Mutations in a nanobody designed against a Hyphomicrobiales transcriptional regulator

The target is a transcriptional regulator from Hyphomicrobiales, possibly a single domain of it.

Target sequence: MDDELRDFLRHSLRSVWNIELLLLLSRHQGRAWTAGDLVRELRASDLVVSQGVEGLQQAGLIIAGTDGSYRYSPVTPDLDRLVQQLERVYRERPSTVTKALFSSPTDKLSTFADAFRLKKD

Starting nanobody, numbered sequentially along the chain: QVQLVESGGGSVQPGESLRLSCQASGRIISKYSMAWYRQAPGKQRELVARILTNGKLNYGDSAWGRFTISRDNTRNTVYLQMTSLNVEDTAVYYCNGFKFSGRGSPSYYHYWGRGTQVTVSS

Predicted complex (target, then binder):
């Protein structure tokens, strides 16, 4: 795994849930997904999905439509290339990806907090 | 750092056209993905149009077929040509620049203009 992909994982994605959300959207380019659709498809909580779509929008990977749906729309060709690289590495060597996420003390702490997070008011 | 200044907004009647301009200073916009967003009162900011560094275009749902984004790198300027305007197009329009650095934290940067008002009323 090259350094650019590692930095993308650690600084733009930061969690396995965000990877799963991103790759779901990238596999269905052109399709718009409501938050409810994403919750059902990923079998994730509302909080995980809401935080994920906010983070992926900030990172320039997805956009919201006027109806509040979301779709894959990388802001640069480099981001699209990185997402395609991530798809291959995650499919072929998923432990390499999770190791990159969980090797950082900050990422371990954040992952722990996410696993025990209560619904935020 | 880049500074973005929008111009060309104003009041028009339904069916008319407007051309918005976004002048960048400090940096060359050819190195950025440039975009127009808009925000109507009480609504979330939404993408109108984007032009990527490789020239690929993305259009938001509300702009498809009516609006065209273009870039003039020699003038360091991005344009939004709007046609067939209707009342639902009334909003503040914002210029946006996005740079992906590839390394470091943060790995990306957003730059925003202050916006220009477009009002469509009969």
């Amino acid at each position: 795994m090259d350094d650019e992909l590692r930095d993308f994982l650690r600084h733009s994605l930061r969690s396995v849930w965000n990877i799963e959300l991103l790759l779901l959207l990238s596999r269905h380019q052109g399709r718009a997904w409501t938050a409810g659709d994403l919750v059902r498809e990923l079998r994730a909580s509302d909080l995980v999905v809401s935080q994920g779509v906010e983070g992926l929008q900030q990172a320039g990977l997805i956009i919201a439509g006027t109806d509040g749906s979301y779709r894959y729309s990388p802001v640069t060709p480099d981001l699209d290339r990185l997402v395609q690289q991530l798809e291959r590495v995650y499919r072929e060597r998923p432990s390499t990806v999770t190791k990159a996420l969980f090797s950082s003390p900050t990422d371990k702490l954040s992952t722990f907090a996410d696993a025990f997070r209560l619904k935020k008011d | 750092q880049v500074q973005l200044v929008e111009s060309g907004g104003g009041s028009v009647q339904p069916g008319e056209s407007l051309r918005l301009s976004c002048q960048a200073s400090g940096r060359i916009i050819s190195k950025y993905s440039m975009a127009w967003y808009r925000q109507a009162p009480g609504k979330q900011r939404e993408l109108v149009a984007r032009i990527l560094t490789n020239g690929k275009l993305n259009y938001g749902d509300s702009a498809w077929g009516r609006f065209t984004i273009s870039r003039d790198n020699t003038r360091n300027t991005v344009y939004l040509q709007m046609t067939s305007l209707n009342v639902e197009d009334t909003a503040v329009y914002y210029c946006n620049g996005f740079k992906f650095s590839g390394r470091g934290s943060p790995s990306y940067y957003h730059y925003w203009g202050r916006g220009t008002q477009v009002t469509v009323s009969s």

All structures and outcomes here are computed predictions, not experimental measurements.

Step 1 introduces R50Y/T53L in CDR2, and the model finds the variant far less likely to bind. In the starting design, which remains the template, R50 hydrogen-bonds to the side chain and backbone of target S73 and rests against V75, while T53 only grazes target P77. The variant has no reliable pose. A rigid tyrosine probably cannot reproduce the bonds of a flexible arginine, although neither mutation is tested alone.

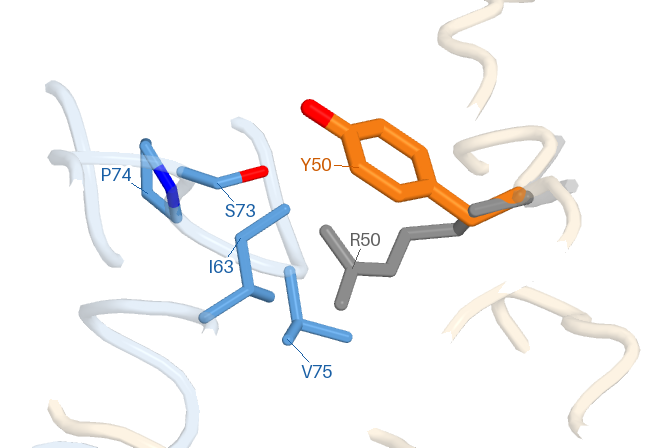
R50Y overlaid on the earlier pose near target I63, S73, P74 and V75, with the old side chain gray, the new one orange and the target blue. These views use one predicted model apiece and draw its polar contacts as dashes; only those that persist from model to model count as bonds in the text.

Step 2, S33T/H110K, makes binding more likely by the model and gives the new template. In CDR1, T33 keeps the backbone hydrogen bond and packing at target V75, and its extra methyl may improve the fit. In CDR3, K110 bonds to the backbone of target Q58, as histidine did. Binder Y108 trades packing against Q58 for a hydrogen bond to its backbone. The gain cannot be assigned to either mutation.

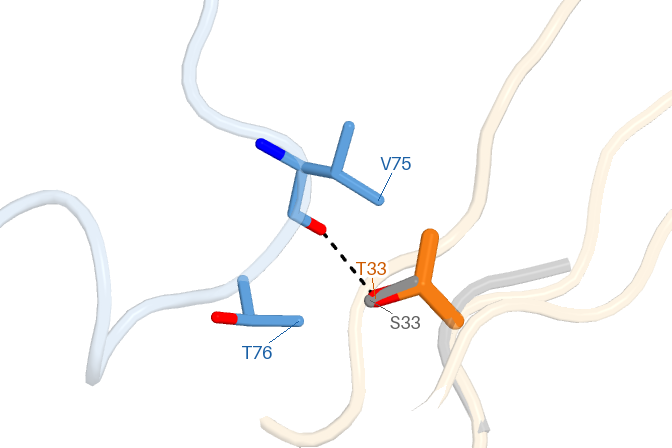
S33T beside target V75 and T76.

In step 3, the CDR3 mutation Y108K leaves the nanobody less likely to bind by the model and is dropped. Tyrosine bonds to the backbone of target Q58 and packs against A59, whereas lysine finds no lasting partner. Binder F98 also loses target G60, and R103 its salt bridge to target D3, suggesting that the ring helps seat the whole loop.

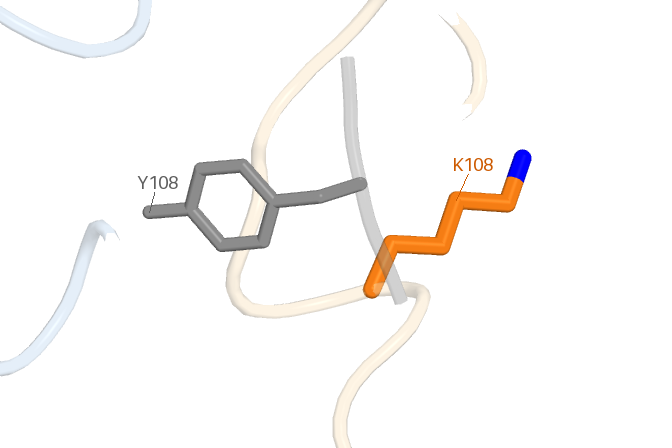
Y108K, with the old binder overlaid on the new pose.

Step 4 tests S101L in CDR3. The predicted likelihood of binding is essentially unchanged, and the template stays. Neither side chain makes lasting contact with the target, so the added hydrophobic surface apparently has nothing to cover.

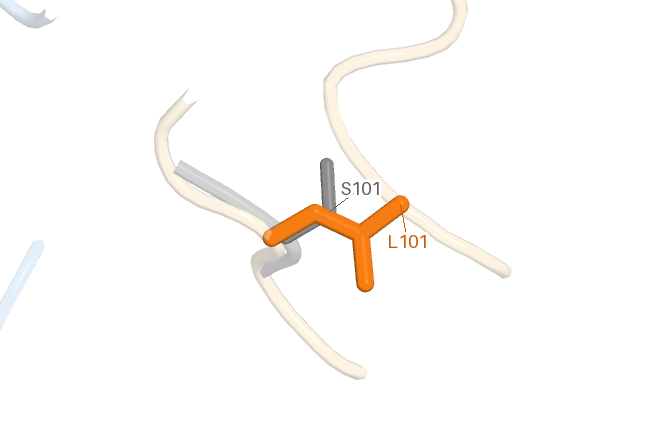
S101L, with no target residue close enough to draw.

With N54E/Y108L in step 5, the model rates binding far less likely, and the pair is discarded. E54 in CDR2 still lies against target P77, but may be an awkward charge so near target D78. L108 shifts from target Q58 and A59 to V75 and cannot form tyrosine's hydrogen bond. Binder P106 gains target D7, but F98 loses A59, G60 and T76, which suggests a poorly seated CDR3.

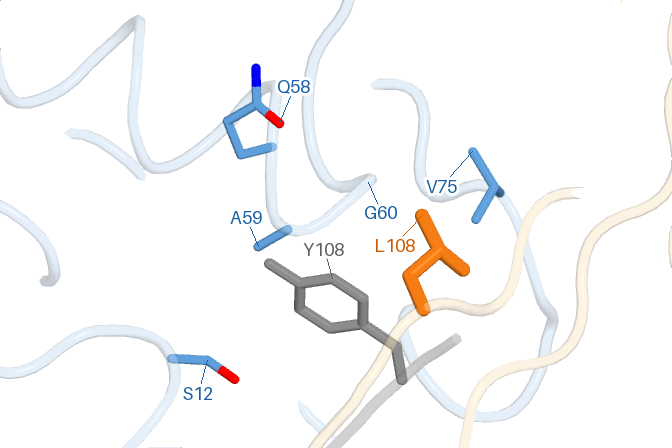
Y108L among target S12, Q58, A59, G60 and V75.

Step 6 combines T33G/N54D. The variant is far less likely to bind, according to the model, and is set aside. No reliable pose emerges. Glycine removes the side chain that meets target V75, and aspartate puts a charge where N54 touches target P77. Either could be responsible.

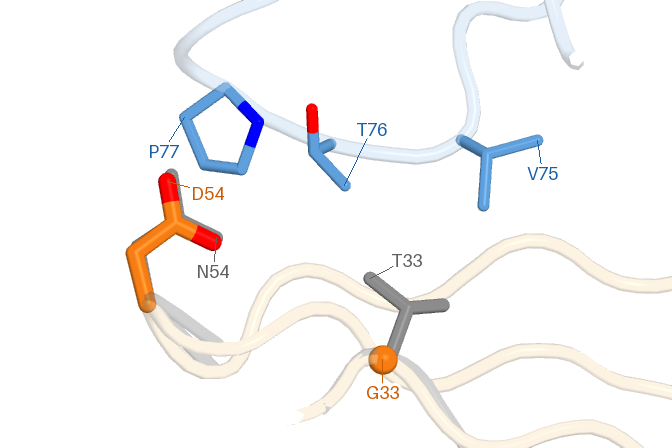
T33G/N54D overlaid on the earlier pose near target V75, T76 and P77.

Step 7 brings in N58H/G102S, which the model judges more likely to bind, and this becomes the template. In CDR2, H58 only brushes target S73 and P74, much like asparagine. In CDR3, S102 packs against target E4 and hydrogen-bonds to it, where glycine scarcely reached. Binder P106 gains target D7 and H11, and Y108 bonds to target S12, although F98 loses A59 and R103 loses D3. A better grip on the target's N-terminal region is a plausible cause, but the mutations are not separated.

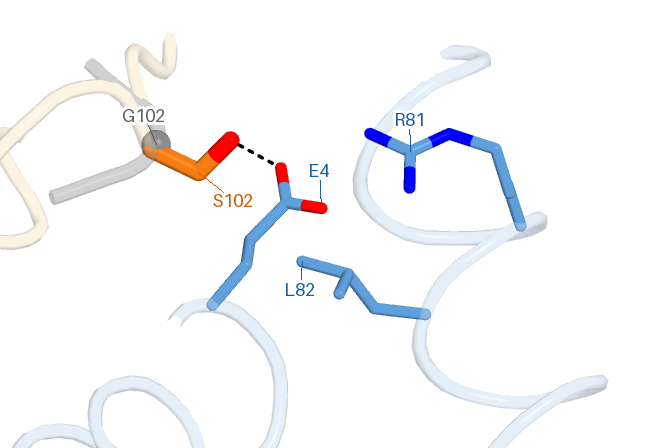
G102S with target E4, R81 and L82.

For step 8, F100Q/P106N in CDR3, binding is far less likely by the model, so the template is retained. The variant lacks a dependable pose. F100 had covered target D78, L79 and L82, and P106 had lain against D7 and H11. Polar amides probably replace this packing poorly, and removing proline may also loosen the loop.

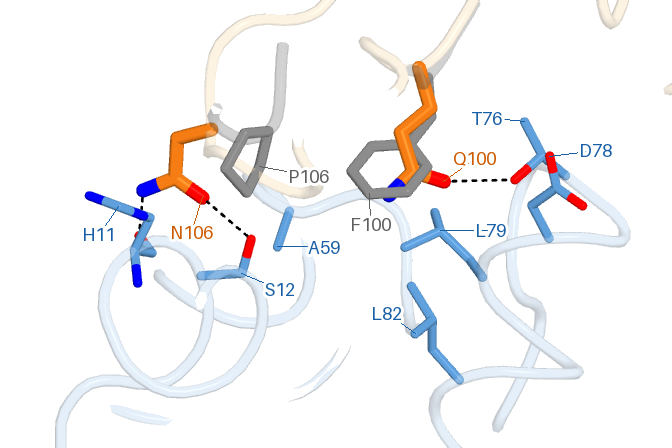
F100Q/P106N with target H11, S12, A59, T76, D78, L79 and L82.

Step 9 makes the single CDR3 mutation G104P. By the model it is more likely to bind, and it is carried forward. Like glycine, the proline hardly touches target D7, but binder F100 now reaches target F8, and R103 packs against target E4 and forms a salt bridge with it. Proline restricts the backbone, so it may hold the loop in a shape that presents these neighbors well.

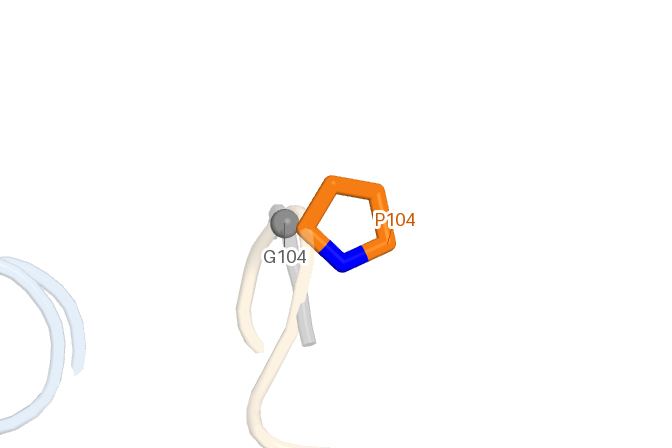
G104P, with no target residue close enough to draw.

Step 10, T33Q/Y59D, is far less likely to bind in the model and is not kept. Q33 still touches target V75 but loses the hydrogen bond, perhaps because it is too long. In CDR2, D59 bonds through its backbone to target R71, which tyrosine only skimmed, while framework D61 loses its salt bridge to that arginine. Binder L52 and N54 also lose target T76 and P77, respectively.

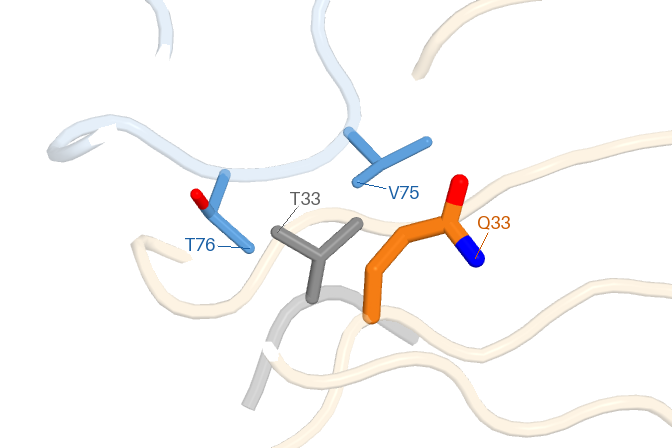
T33Q beside target V75 and T76.

In step 11, F100S alone makes predicted binding far less likely and is rejected. Phenylalanine packs against target F8, L79 and L82, while the serine variant has no trustworthy pose. A small polar side chain presumably leaves this hydrophobic patch uncovered, consistent with the glutamine in step 8.

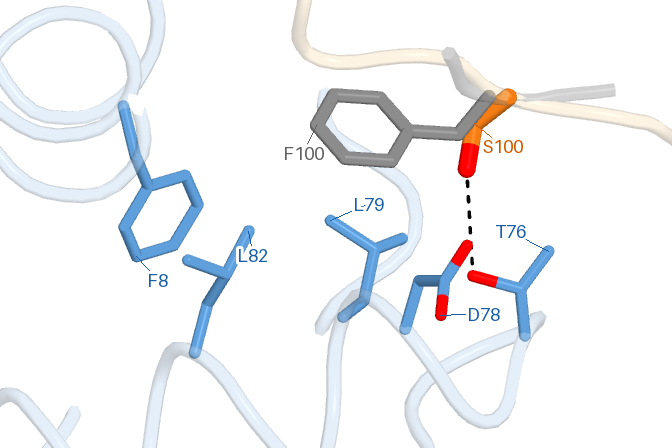
F100S with target F8, T76, D78, L79 and L82.

Step 12 applies L57P/R103P, and the model again finds binding far less likely, leaving the template in place. Position 57 in CDR2 has no lasting target contact either way, and P103 gives up the salt bridge to target E4. Binder L52 loses target V75 and T76, and H58 loses a hydrogen bond to S73 that it makes in the current template. Binder R27, Y32 and K99 instead meet target D121, suggesting that the prolines distort the loops and shift the pose.

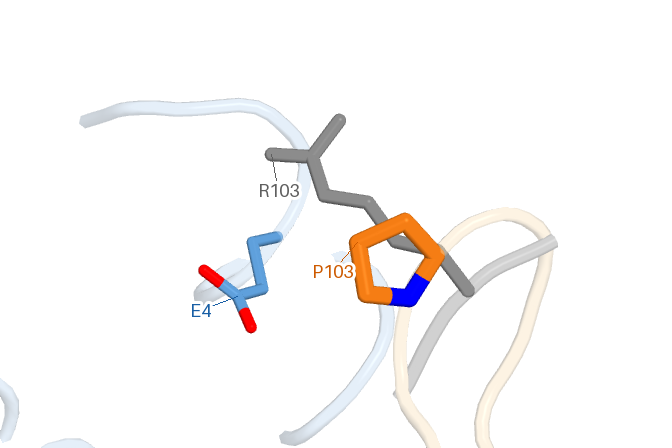
R103P near target E4, with the old binder overlaid on the new pose.

Step 13 pairs L52T/K110H. This design is far less likely to bind by the model and goes no further. L52 in CDR2 spans target V75, T76 and P77, whereas the shorter threonine just reaches V75. H110 fails to keep the bond to target Q58, and binder H58, F100 and Y108 lose contacts with target S73, F8 and A59, respectively. Histidine served at 110 in the starting design, so L52T is the stronger suspect.

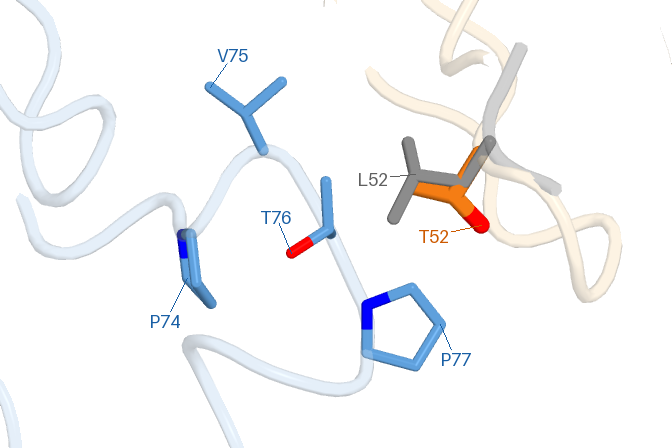
L52T with target P74, V75, T76 and P77.

After Y59F/R103N in step 14, the model considers binding about as likely as before, and the template stands. F59 gains a backbone hydrogen bond to target R71, N103 loses hold of target E4, and binder F100 loses target F8. Either the effects offset each other or the E4 salt bridge contributes little, so its loss alone is unlikely to explain step 12.

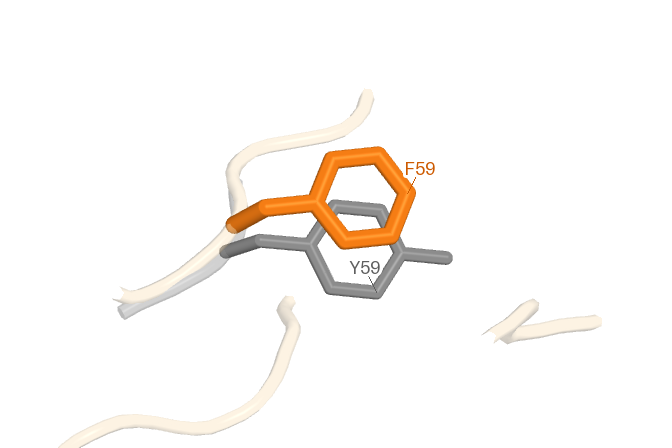
Y59F, with no target residue close enough to draw.

Step 15 tries N54Y/P106V, which is less likely to bind by the model and is not adopted. Y54 still packs against target P77. V106 keeps target D7 and H11, adds F8 and makes a backbone hydrogen bond to D7, but binder F100 loses F8 and H58 its bond to target S73. The contacts do not clearly explain the decline, though proline's rigidity may matter.

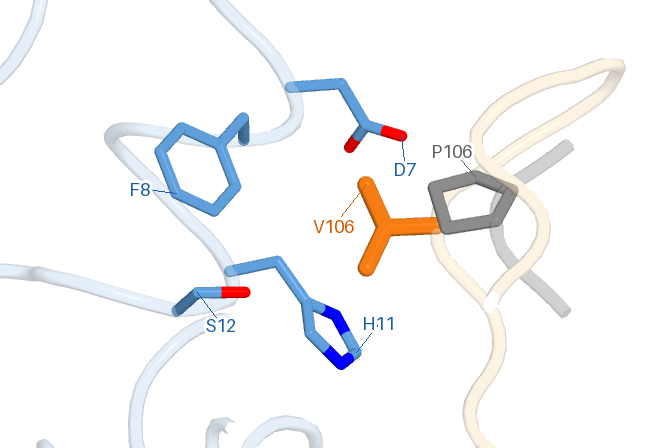
P106V with target D7, F8, H11 and S12.

With H58M/K110S in step 16, the modelled chance of binding falls, and the template is unchanged. M58 packs against target S73 without histidine's hydrogen bond. S110, probably too short for the backbone of target Q58, merely brushes target L118. Binder F98 loses target G60 and L79, and F100 loses F8, so the polar contacts may also steady the hydrophobic ones.

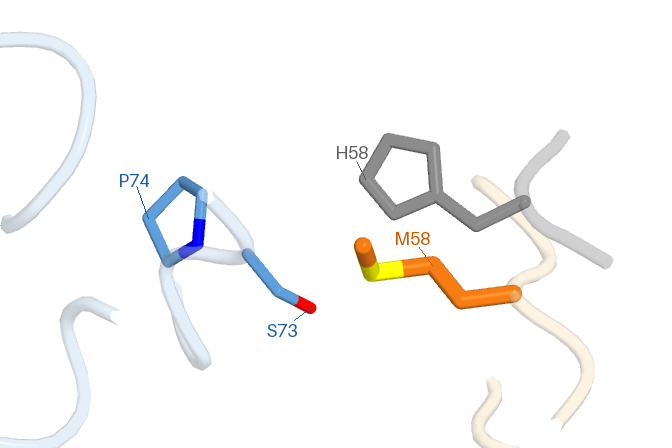
H58M beside target S73 and P74.

Step 17, F100Y/Y108F, adds a hydroxyl to one CDR3 ring and removes it from another. The model makes this variant far less likely to bind, and it is discarded. Y100 keeps target L79 and L82 but loses F8. F108 packs against target A59 and L79, losing H11 and tyrosine's hydrogen bonds to S12 and the A59 backbone. Binder F98 and R103 also lose packing. A hydroxyl plausibly suits 108 and disturbs 100, though the effects are not isolated.

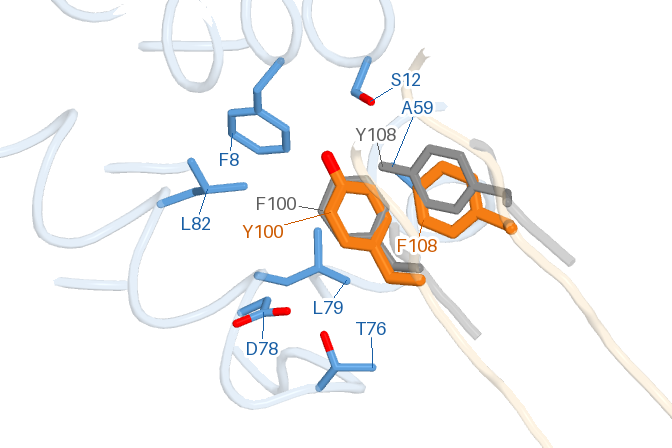
F100Y/Y108F with target F8, S12, A59, T76, D78, L79 and L82.

The best design is the template from step 9, carrying S33T/N58H/G102S/G104P/H110K. By the model it is far more likely to bind than the starting nanobody, and its interface is predicted with confidence.

Final sequence: QVQLVESGGGSVQPGESLRLSCQASGRIISKYTMAWYRQAPGKQRELVARILTNGKLHYGDSAWGRFTISRDNTRNTVYLQMTSLNVEDTAVYYCNGFKFSSRPSPSYYKYWGRGTQVTVSS

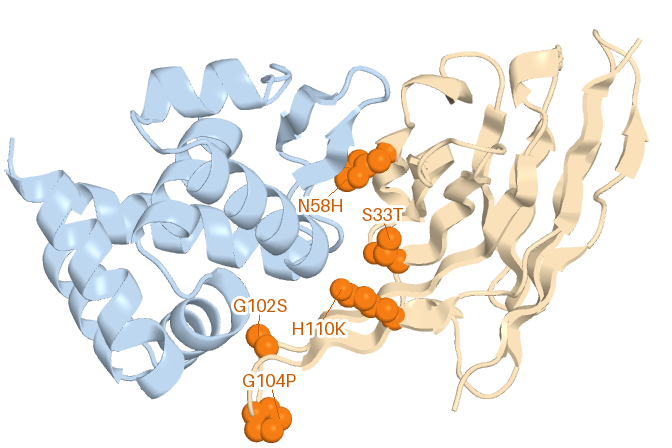
The final complex, with the target pale blue, the binder pale orange and the side chains that differ from the start as orange spheres.

The predictions favor a binder that grips the target's S73 to P77 loop and covers the neighboring hydrophobic patch. On the loop, they favor a small hydroxyl side chain at binder position 33, arginine at 50, leucine at 52, asparagine at 54 and histidine at 58. On the patch, binder F100 covers target F8, L79 and L82, beside F98, which is never varied. Around it, tyrosine at 108 combines packing with hydrogen bonds to target S12 and A59, lysine at 110 reaches the Q58 backbone, and serine at 102 meets E4. Prolines at 104 and 106 appear to shape CDR3, while 101 tolerates leucine and 103 may not need its charge.

The predictions disfavor polar replacements at 100 and lysine at 108. On the weaker evidence of paired mutations, they also argue against other substitutes for Y108, glycine or glutamine at 33, tyrosine at 50, a shorter side chain at 52, acids at 54, and prolines at 57 and 103.